Target, a DUF5666 domain-containing protein from Niastella: MAKSAKKAKPKPKPSIKTKGETVKPQALTASSLVATEAPHSQQVNIAFTFTGGLGQATAVLFRRGVLINMQSVSNSGNINFSNVQTGDVVAVNGVCAGKAVVAINTDTVPDSPEEFTAGLIIASYLIK

Starting design, a 67-residue minibinder: NKKDFKKIFEYIKKKFEKYIKEGKASEEEKEIFFDLLEKVIKIWAKKFGISEDEVEKAIEELKEALN

Predicted starting complex, target first:
Amino acid sequence: MAKSAKKAKPKPKPSIKTKGETVKPQALTASSLVATEAPHSQQVNIAFTFTGGLGQATAVLFRRGVLINMQSVSNSGNINFSNVQTGDVVAVNGVCAGKAVVAINTDTVPDSPEEFTAGLIIASYLIK
Amino acid sequence: NKKDFKKIFEYIKKKFEKYIKEGKASEEEKEIFFDLLEKVIKIWAKKFGISEDEVEKAIEELKEALN
């Protein structure tokens, strides 16, 4: 009676062990180490639009004041940074003969888009 | 830090040299863009706490690169 049904299937239920019920504290500790890999990875696009003239610009990605990456555009174009984290800063700089518009696809402080008409592009955007 | 400033400065200088070499700017535009880029470099140097002597050196390097 007991040996026909119960032994074959329900006992080796990894879900009880792996559900983190018994290893919840360890899983939370291990999850804390592993979870750091996921919540901070996002793609950020910085779009530069130059109208009425030529332009050249660079975007610099900082993390906690440390240089992580940088890219540039000659005339209108897009810069993409991968693996961007909340709290990172995108600093833009450049020159334009006409109007320049800088637009970032994520929430930032200050808000984008931002226009530059004085020939100088310089701004810093905190990634939310 | 000062090392990161130098990396950013060299990157900007190289990209601007390439842009100018591609023949996209007139001589008048080159002068205007140089004056604007000088302002960019000075603003960045101030943020990194770069000495006035180093800023002047960087500006001279930029002048040489564009002539």
């Amino acid at each position: 009676m007991a040996k026909s049904a119960k032994k074959a299937k329900p006992k080796p239920k990894p879900s009880i062990k792996t559900k983190g019920e018994t290893v919840k504290p360890q899983a939370l500790t291990a999850s804390s180490l592993v979870a750091t890999e996921a919540p901070h990875s996002q793609q950020v696009n910085i779009a530069f639009t130059f109208t009425g003239g030529l332009g050249q610009a660079t975007a610099v990605l900082f993390r906690r004041g440390v240089l992580i990456n940088m890219q540039s555009v000659s005339n209108s174009g897009n810069i993409n940074f991968s693996n961007v984290q909340t709290g990172d800063v995108v600093a833009v700089n450049g020159v334009c003969a006409g109007k320049a518009v800088v637009a970032i696809n994520t929430d930032t402080v200050p808000d984008s888009p931002e226009e530059f008409t004085a020939g100088l592009i310089i701004a810093s955007y905190l990634i939310k | 830090n000062k090392k990161d400033f130098k990396k950013i400065f060299e990157y900007i200088k190289k990209k601007f040299e390439k842009y100018i070499k591609e023949g996209k700017a007139s001589e008048e535009e080159k002068e205007i863009f140089f004056d604007l880029l000088e302002k960019v470099i000075k603003i960045w140097a101030k943020k990194f706490g770069i000495s006035e002597d180093e800023v002047e050196k960087a500006i001279e390097e930029l002048k040489e690169a564009l002539n």

The site was a largely hydrophobic face of the target's strands and adjoining loops, and the binder lay across it with two helices. The first helix met target Thr58, Leu67 and Met70 to Ser72, while the second met Asn93, Val95 to Ala97, Leu120 and Ile122. Both reached target Val60 and Phe62. All structures and binding outcomes here came from computational prediction, and none was measured experimentally.

The double mutant p.Phe16Asp + p.Phe33Val was strongly disfavored by the calculation and was discarded. Binder Phe33, in the second helix, had rested on target Val95, Cys96 and Ala97, while Phe16, in the first, had grazed Gln56 and Val95. The mutant could not be placed reliably. Shrinking one ring and replacing the other with a charge probably stripped nonpolar cover from Val95, but the two effects could not be separated.

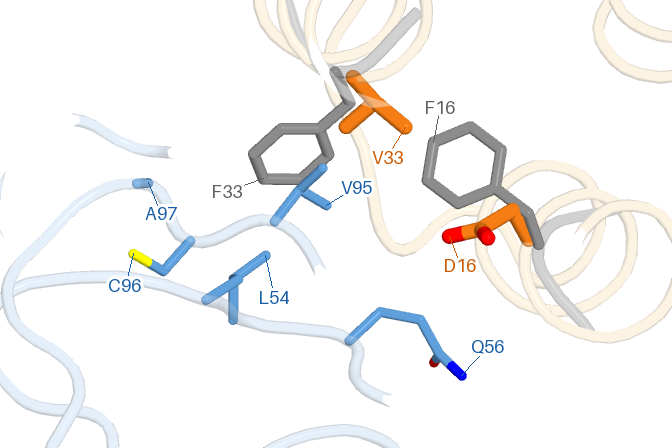
Substitutions p.Phe16Asp + p.Phe33Val laid onto the earlier pose near target Gln56 and Val95 to Ala97, with old side chains gray, new ones orange and target residues blue. In every panel, a dashed line is a polar contact in that particular model; only those that persist from model to model count as bonds in the text.

With p.Val40Ala, predicted affinity decreased. Val40, in the binder's second helix, had sat against target Asn93 and Leu120, and the alanine mutant had no dependable binding pose. A lone methyl group was probably too small to fill that space, and valine stayed.

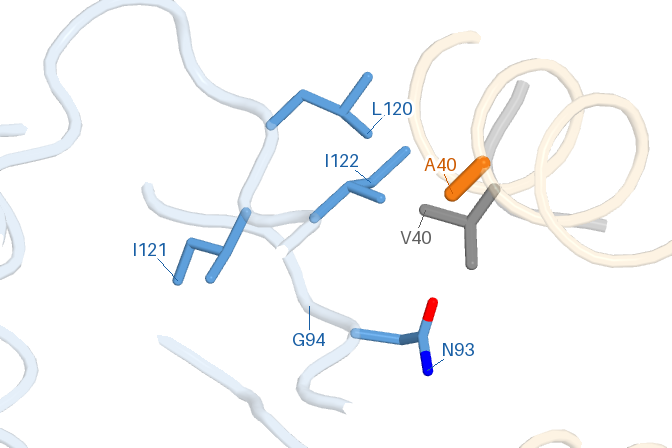
Substitution p.Val40Ala near target Asn93, Leu120 and Ile122.

Computed binding went up with p.Ile43His, which became the best design so far. Histidine lay against target Ile122, as isoleucine had, one turn beyond binder Val40. Binder Lys39 gained contact with target Leu120, while Ile8 lost its packing against Val60. A flat, more polar ring may have suited a partly exposed position, though the contacts offered no clear explanation.

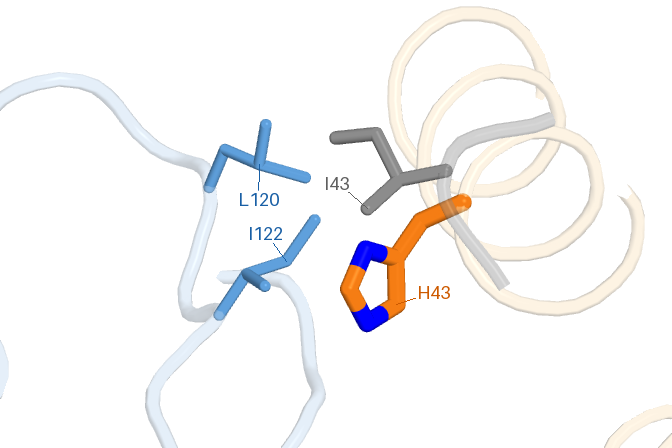
Substitution p.Ile43His beside target Leu120 and Ile122.

The substitution p.Ile8Thr was predicted to weaken binding sharply and was dropped. Ile8, in the binder's first helix, had lightly touched target Val60, Phe62 and Met70, and threonine brushed Val60, Leu67 and Met70. Contacts also shifted along the helix, where binder Tyr19 lost a hydrogen bond to target Asn75. A hydroxyl group was probably a poor match for such greasy surroundings.

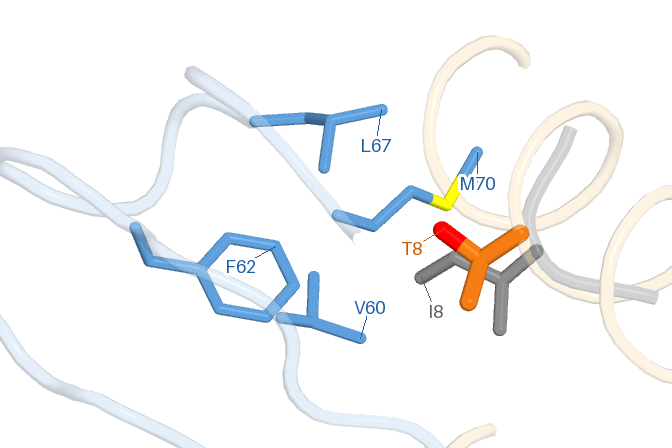
Substitution p.Ile8Thr among target Val60, Phe62, Leu67 and Met70.

One turn along, p.Ile12Met lowered predicted affinity and was not kept. Isoleucine had only skimmed target Thr58 and Asn93, whereas methionine settled against Thr58, and binder Val40 gained contact with target Ile122. The added packing did not explain the decline, although a flexible side chain may have cost more to hold in place.

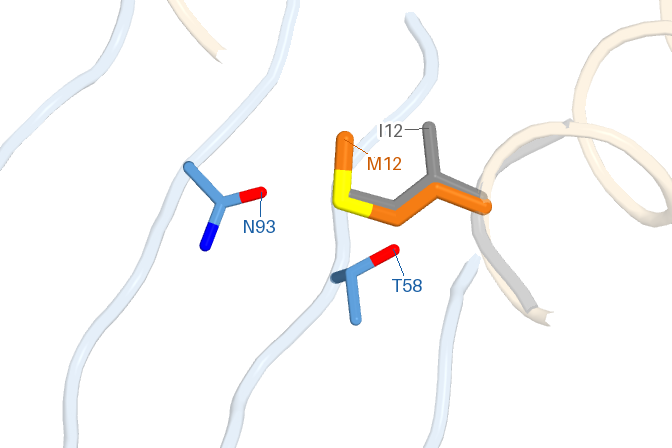
Substitution p.Ile12Met near target Thr58 and Asn93.

Computed binding was essentially unchanged by p.Tyr19Asn, so tyrosine was retained. Late in the binder's first helix, Tyr19 had leaned on target Gln56 and Ser74 and hydrogen-bonded to Asn75. Asparagine packed against Gln56 and hydrogen-bonded to it instead. This polar patch seemed to accept either arrangement, suggesting that the bond to Asn75 was replaceable.

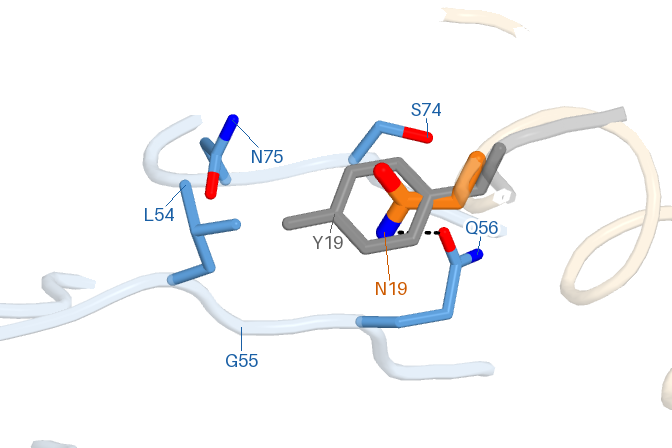
Substitution p.Tyr19Asn near target Gln56, Ser74 and Asn75.

The calculation disfavored p.Lys24Gly, and it was set aside. Lys24, in the loop between the binder's helices, had just reached target Leu54, while glycine made no lasting contact. Losing that light touch may have mattered, as may the extra flexibility that glycine gives a loop.

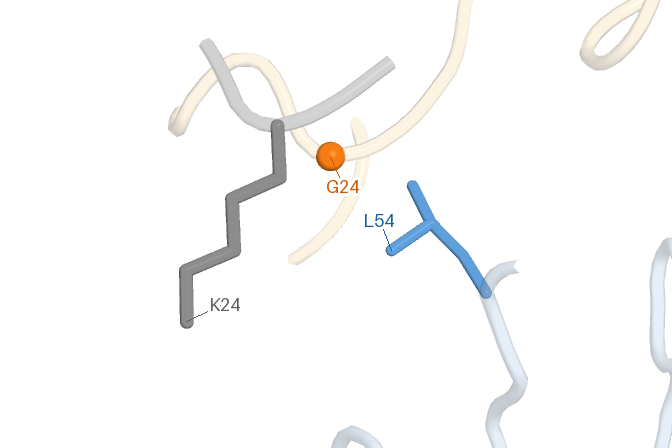
Substitution p.Lys24Gly near target Leu54.

Predicted affinity fell steeply with p.Leu37Ser, which was rejected. Leu37, in the binder's second helix, had covered target Val95, and with serine no trustworthy pose emerged. The small polar side chain presumably left a gap over this hydrophobic residue and may also have loosened the binder's own core.

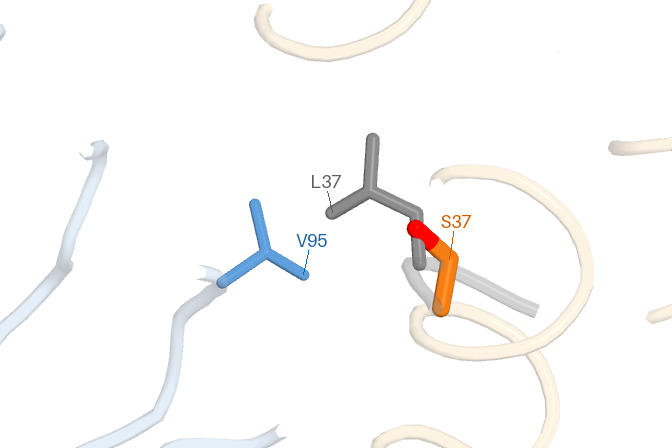
Substitution p.Leu37Ser beside target Val95.

The charge reversal p.Lys14Glu was predicted to weaken binding and was not adopted here. Neither lysine nor glutamate at this first-helix position touched the target consistently, so direct contacts could not account for the result.

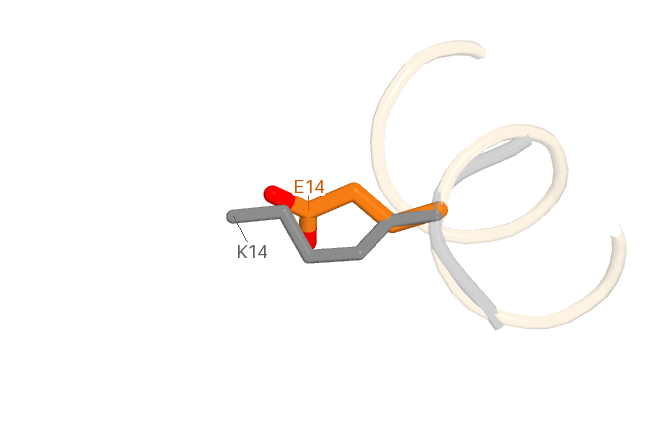
Substitution p.Lys14Glu, with no target residue close enough to be drawn.

For p.Tyr11Ala, computed binding went far down, and tyrosine was kept. Tyr11, midway along the binder's first helix, had spread over target Thr58, Met70, Gln71 and Ser72 and hydrogen-bonded to the Ser72 backbone. Alanine could supply neither the broad surface nor the bond, which probably explained why the mutant's placement became uncertain.

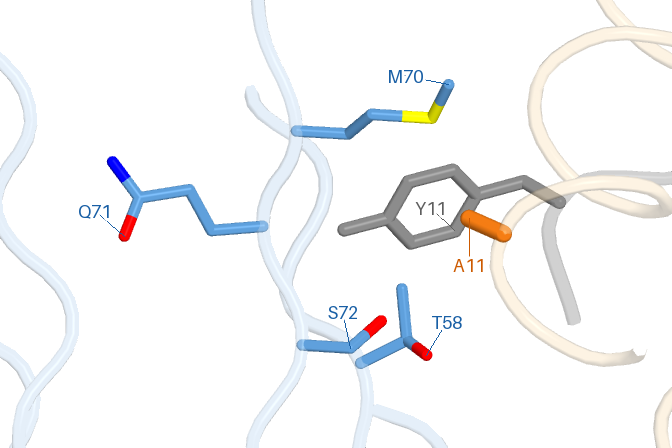
Substitution p.Tyr11Ala near target Thr58 and Met70 to Ser72.

The pair p.Ile8Phe + p.Lys47Phe was heavily disfavored by the calculation and went no further. Both original binder residues had made only glancing contacts around target Phe62. The new Phe8 pressed on target Val60 and Asn93, and Phe47, in the second helix, on Phe62. However, binder Lys7 came away from target Leu67, Leu37 from Val95 and Tyr19 from Asn75. The added bulk may have displaced the helices, but neither substitution could be blamed individually.

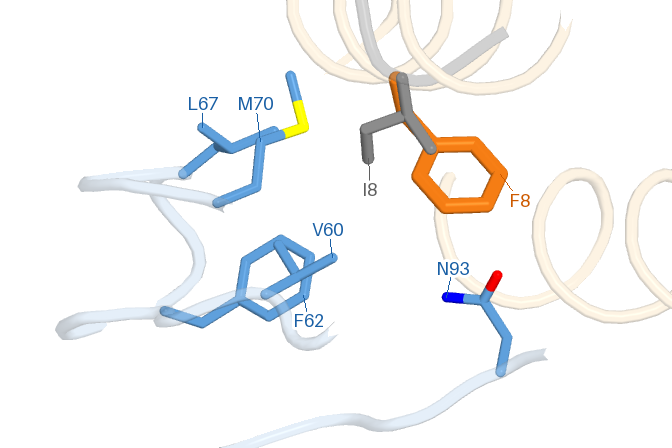
Substitution p.Ile8Phe from the double mutant, near target Val60, Phe62 and Asn93.

Predicted affinity increased greatly with p.Asp4Tyr, and this mutant, which also carried His43, became the best design so far. Near the binder's N terminus, aspartate had rested on target Leu67, whereas tyrosine covered both Val66 and Leu67. Binder Ile8 also gained contact with Leu67 as Lys7 lost it. An aromatic ring likely suited these hydrophobic side chains much better than a carboxylate did.

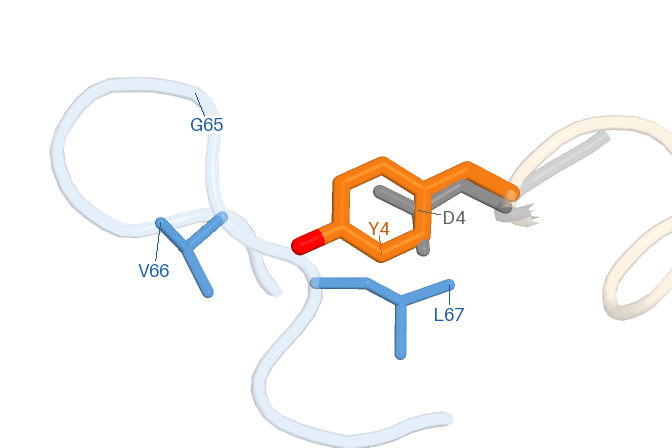
Substitution p.Asp4Tyr beside target Gly65, Val66 and Leu67.

Computed binding went down with p.Phe33Tyr, so phenylalanine remained. Binder Phe33 had contacted target Leu54, Val95, Cys96 and Ala97. Tyrosine kept Val95 and Cys96 and hydrogen-bonded to the Leu54 backbone, but no longer packed against Leu54 or Ala97, and binder Tyr19 lost its bond to target Asn75. Accommodating the hydroxyl apparently cost more than the new bond returned.

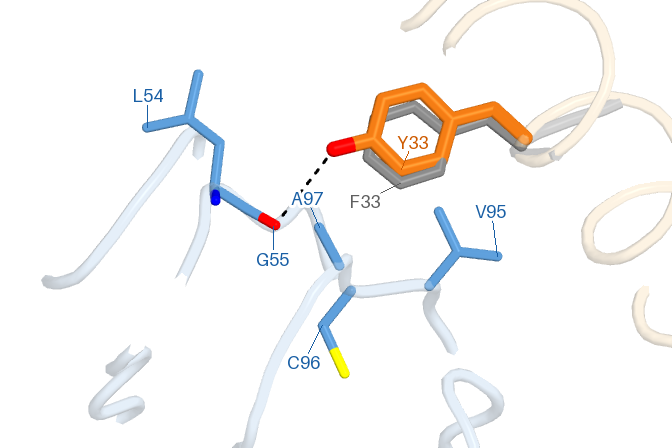
Substitution p.Phe33Tyr near target Leu54 and Val95 to Ala97.

The conservative p.Lys7Arg left predicted affinity about where it was and was not carried forward. In the binder's first helix, lysine had brushed target Met70, while arginine lay against Leu67. Both are long and positively charged, and they seemed to serve equally well there.

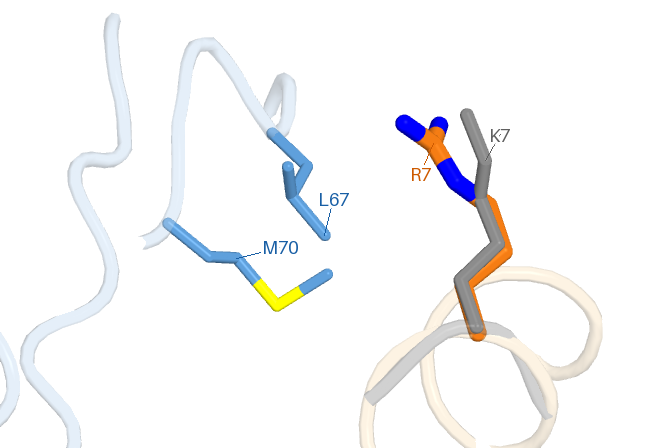
Substitution p.Lys7Arg near target Leu67 and Met70.

Together, p.Lys14Glu + p.Leu36Gly were predicted to strengthen binding, and both entered the best design so far. Binder Glu14 again had no steady target contact. In the second helix, Leu36 had packed against target Val95, Gly119 and Leu120, which glycine only grazed. Binder Glu29 gained contact with target Leu54 and Ala97, and the Lys15 backbone hydrogen-bonded to Gln56, while Phe16 lost its packing there.

Removing the leucine may have let the helices settle differently. The earlier decline with p.Lys14Glu alone pointed toward Gly36, but that was in a different background, and p.Leu36Gly was never tried by itself.

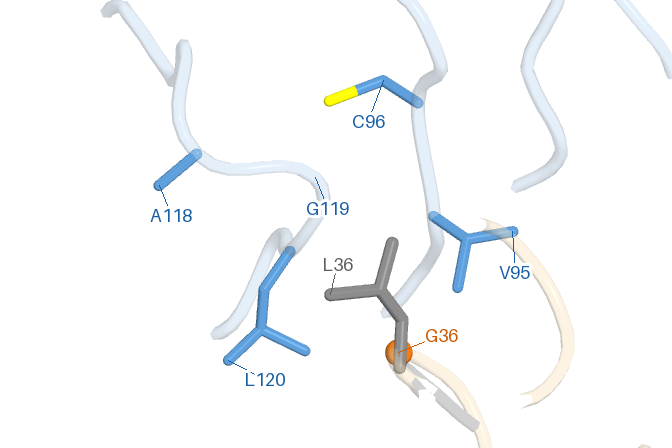
Substitution p.Leu36Gly from the double mutant, near target Val95, Gly119 and Leu120.

With p.Tyr11Leu, predicted affinity dropped markedly, and the mutant was discarded. Leucine still reached target Met70 and Ser72 but lacked tyrosine's contacts with Thr58 and Gln71 and its bond to the Ser72 backbone. Binder Lys15 also lost its hydrogen bond to target Gln56, and Tyr19 its packing on Gln56 and Ser74. Taken with alanine, this suggested that the position needed the ring, the hydroxyl or both.

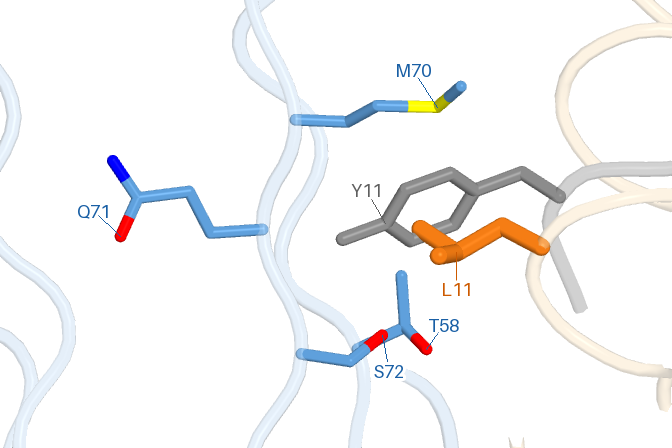
Substitution p.Tyr11Leu near target Thr58 and Met70 to Ser72.

The calculation strongly disfavored p.Glu29Leu, and glutamate stayed. Early in the binder's second helix, Glu29 had hydrogen-bonded to the backbone of target Leu54 and rested on Leu54 and Ala97. Leucine kept only the packing against Leu54, and binder Ile32 also left Ala97. The target loop probably needed a polar partner for its backbone, which leucine could not provide.

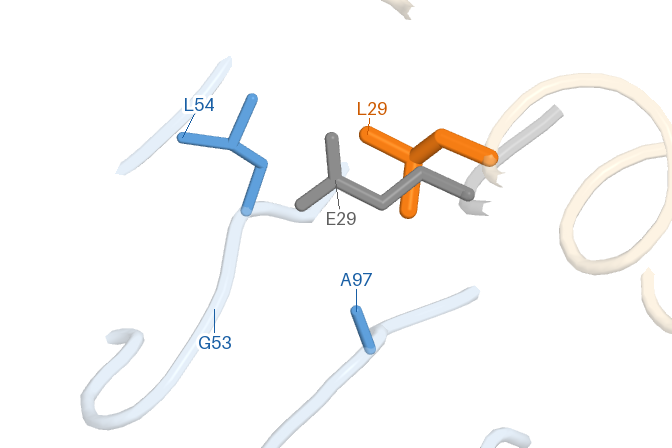
Substitution p.Glu29Leu near target Gly53, Leu54 and Ala97.

The best design overall carried p.Asp4Tyr + p.Lys14Glu + p.Leu36Gly + p.Ile43His. Its interface was modelled with confidence, and its computed binding was far stronger than that of the starting design.

Final design: NKKYFKKIFEYIKEKFEKYIKEGKASEEEKEIFFDGLEKVIKHWAKKFGISEDEVEKAIEELKEALN

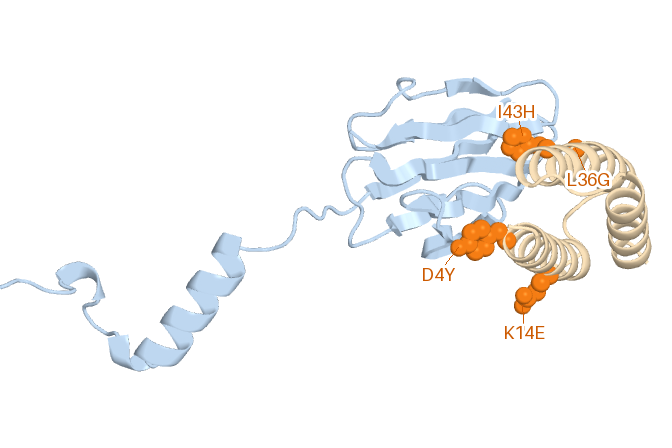
The whole final complex, with the target pale blue, the binder pale orange and side chains that differ from the start as orange spheres.

On the binder's first helix, the predictions favored tyrosine at position 4 over target Val66 and Leu67, isoleucine at 8 near Leu67 and Met70, and tyrosine at 11 bonded to the Ser72 backbone. On the second, they favored glutamate at 29 for the target's Leu54 backbone, phenylalanine at 33 and leucine at 37 around Val95, valine at 40 against Asn93, and histidine at 43 on Ile122. Binder Trp44 and Phe48 covered the patch around target Phe62 throughout from start to final design, but were never varied. Positions 7 and 19 each tolerated another polar residue, and glycine at 36 was favored in combination with Glu14.

The predictions argued against shrinking binder residues 11, 37 or 40, adding a hydroxyl at 8 or 33, putting methionine at 12 or glycine at 24, placing phenylalanines at both 8 and 47, and trading the backbone hydrogen bonds of 11 or 29 for purely hydrophobic contact.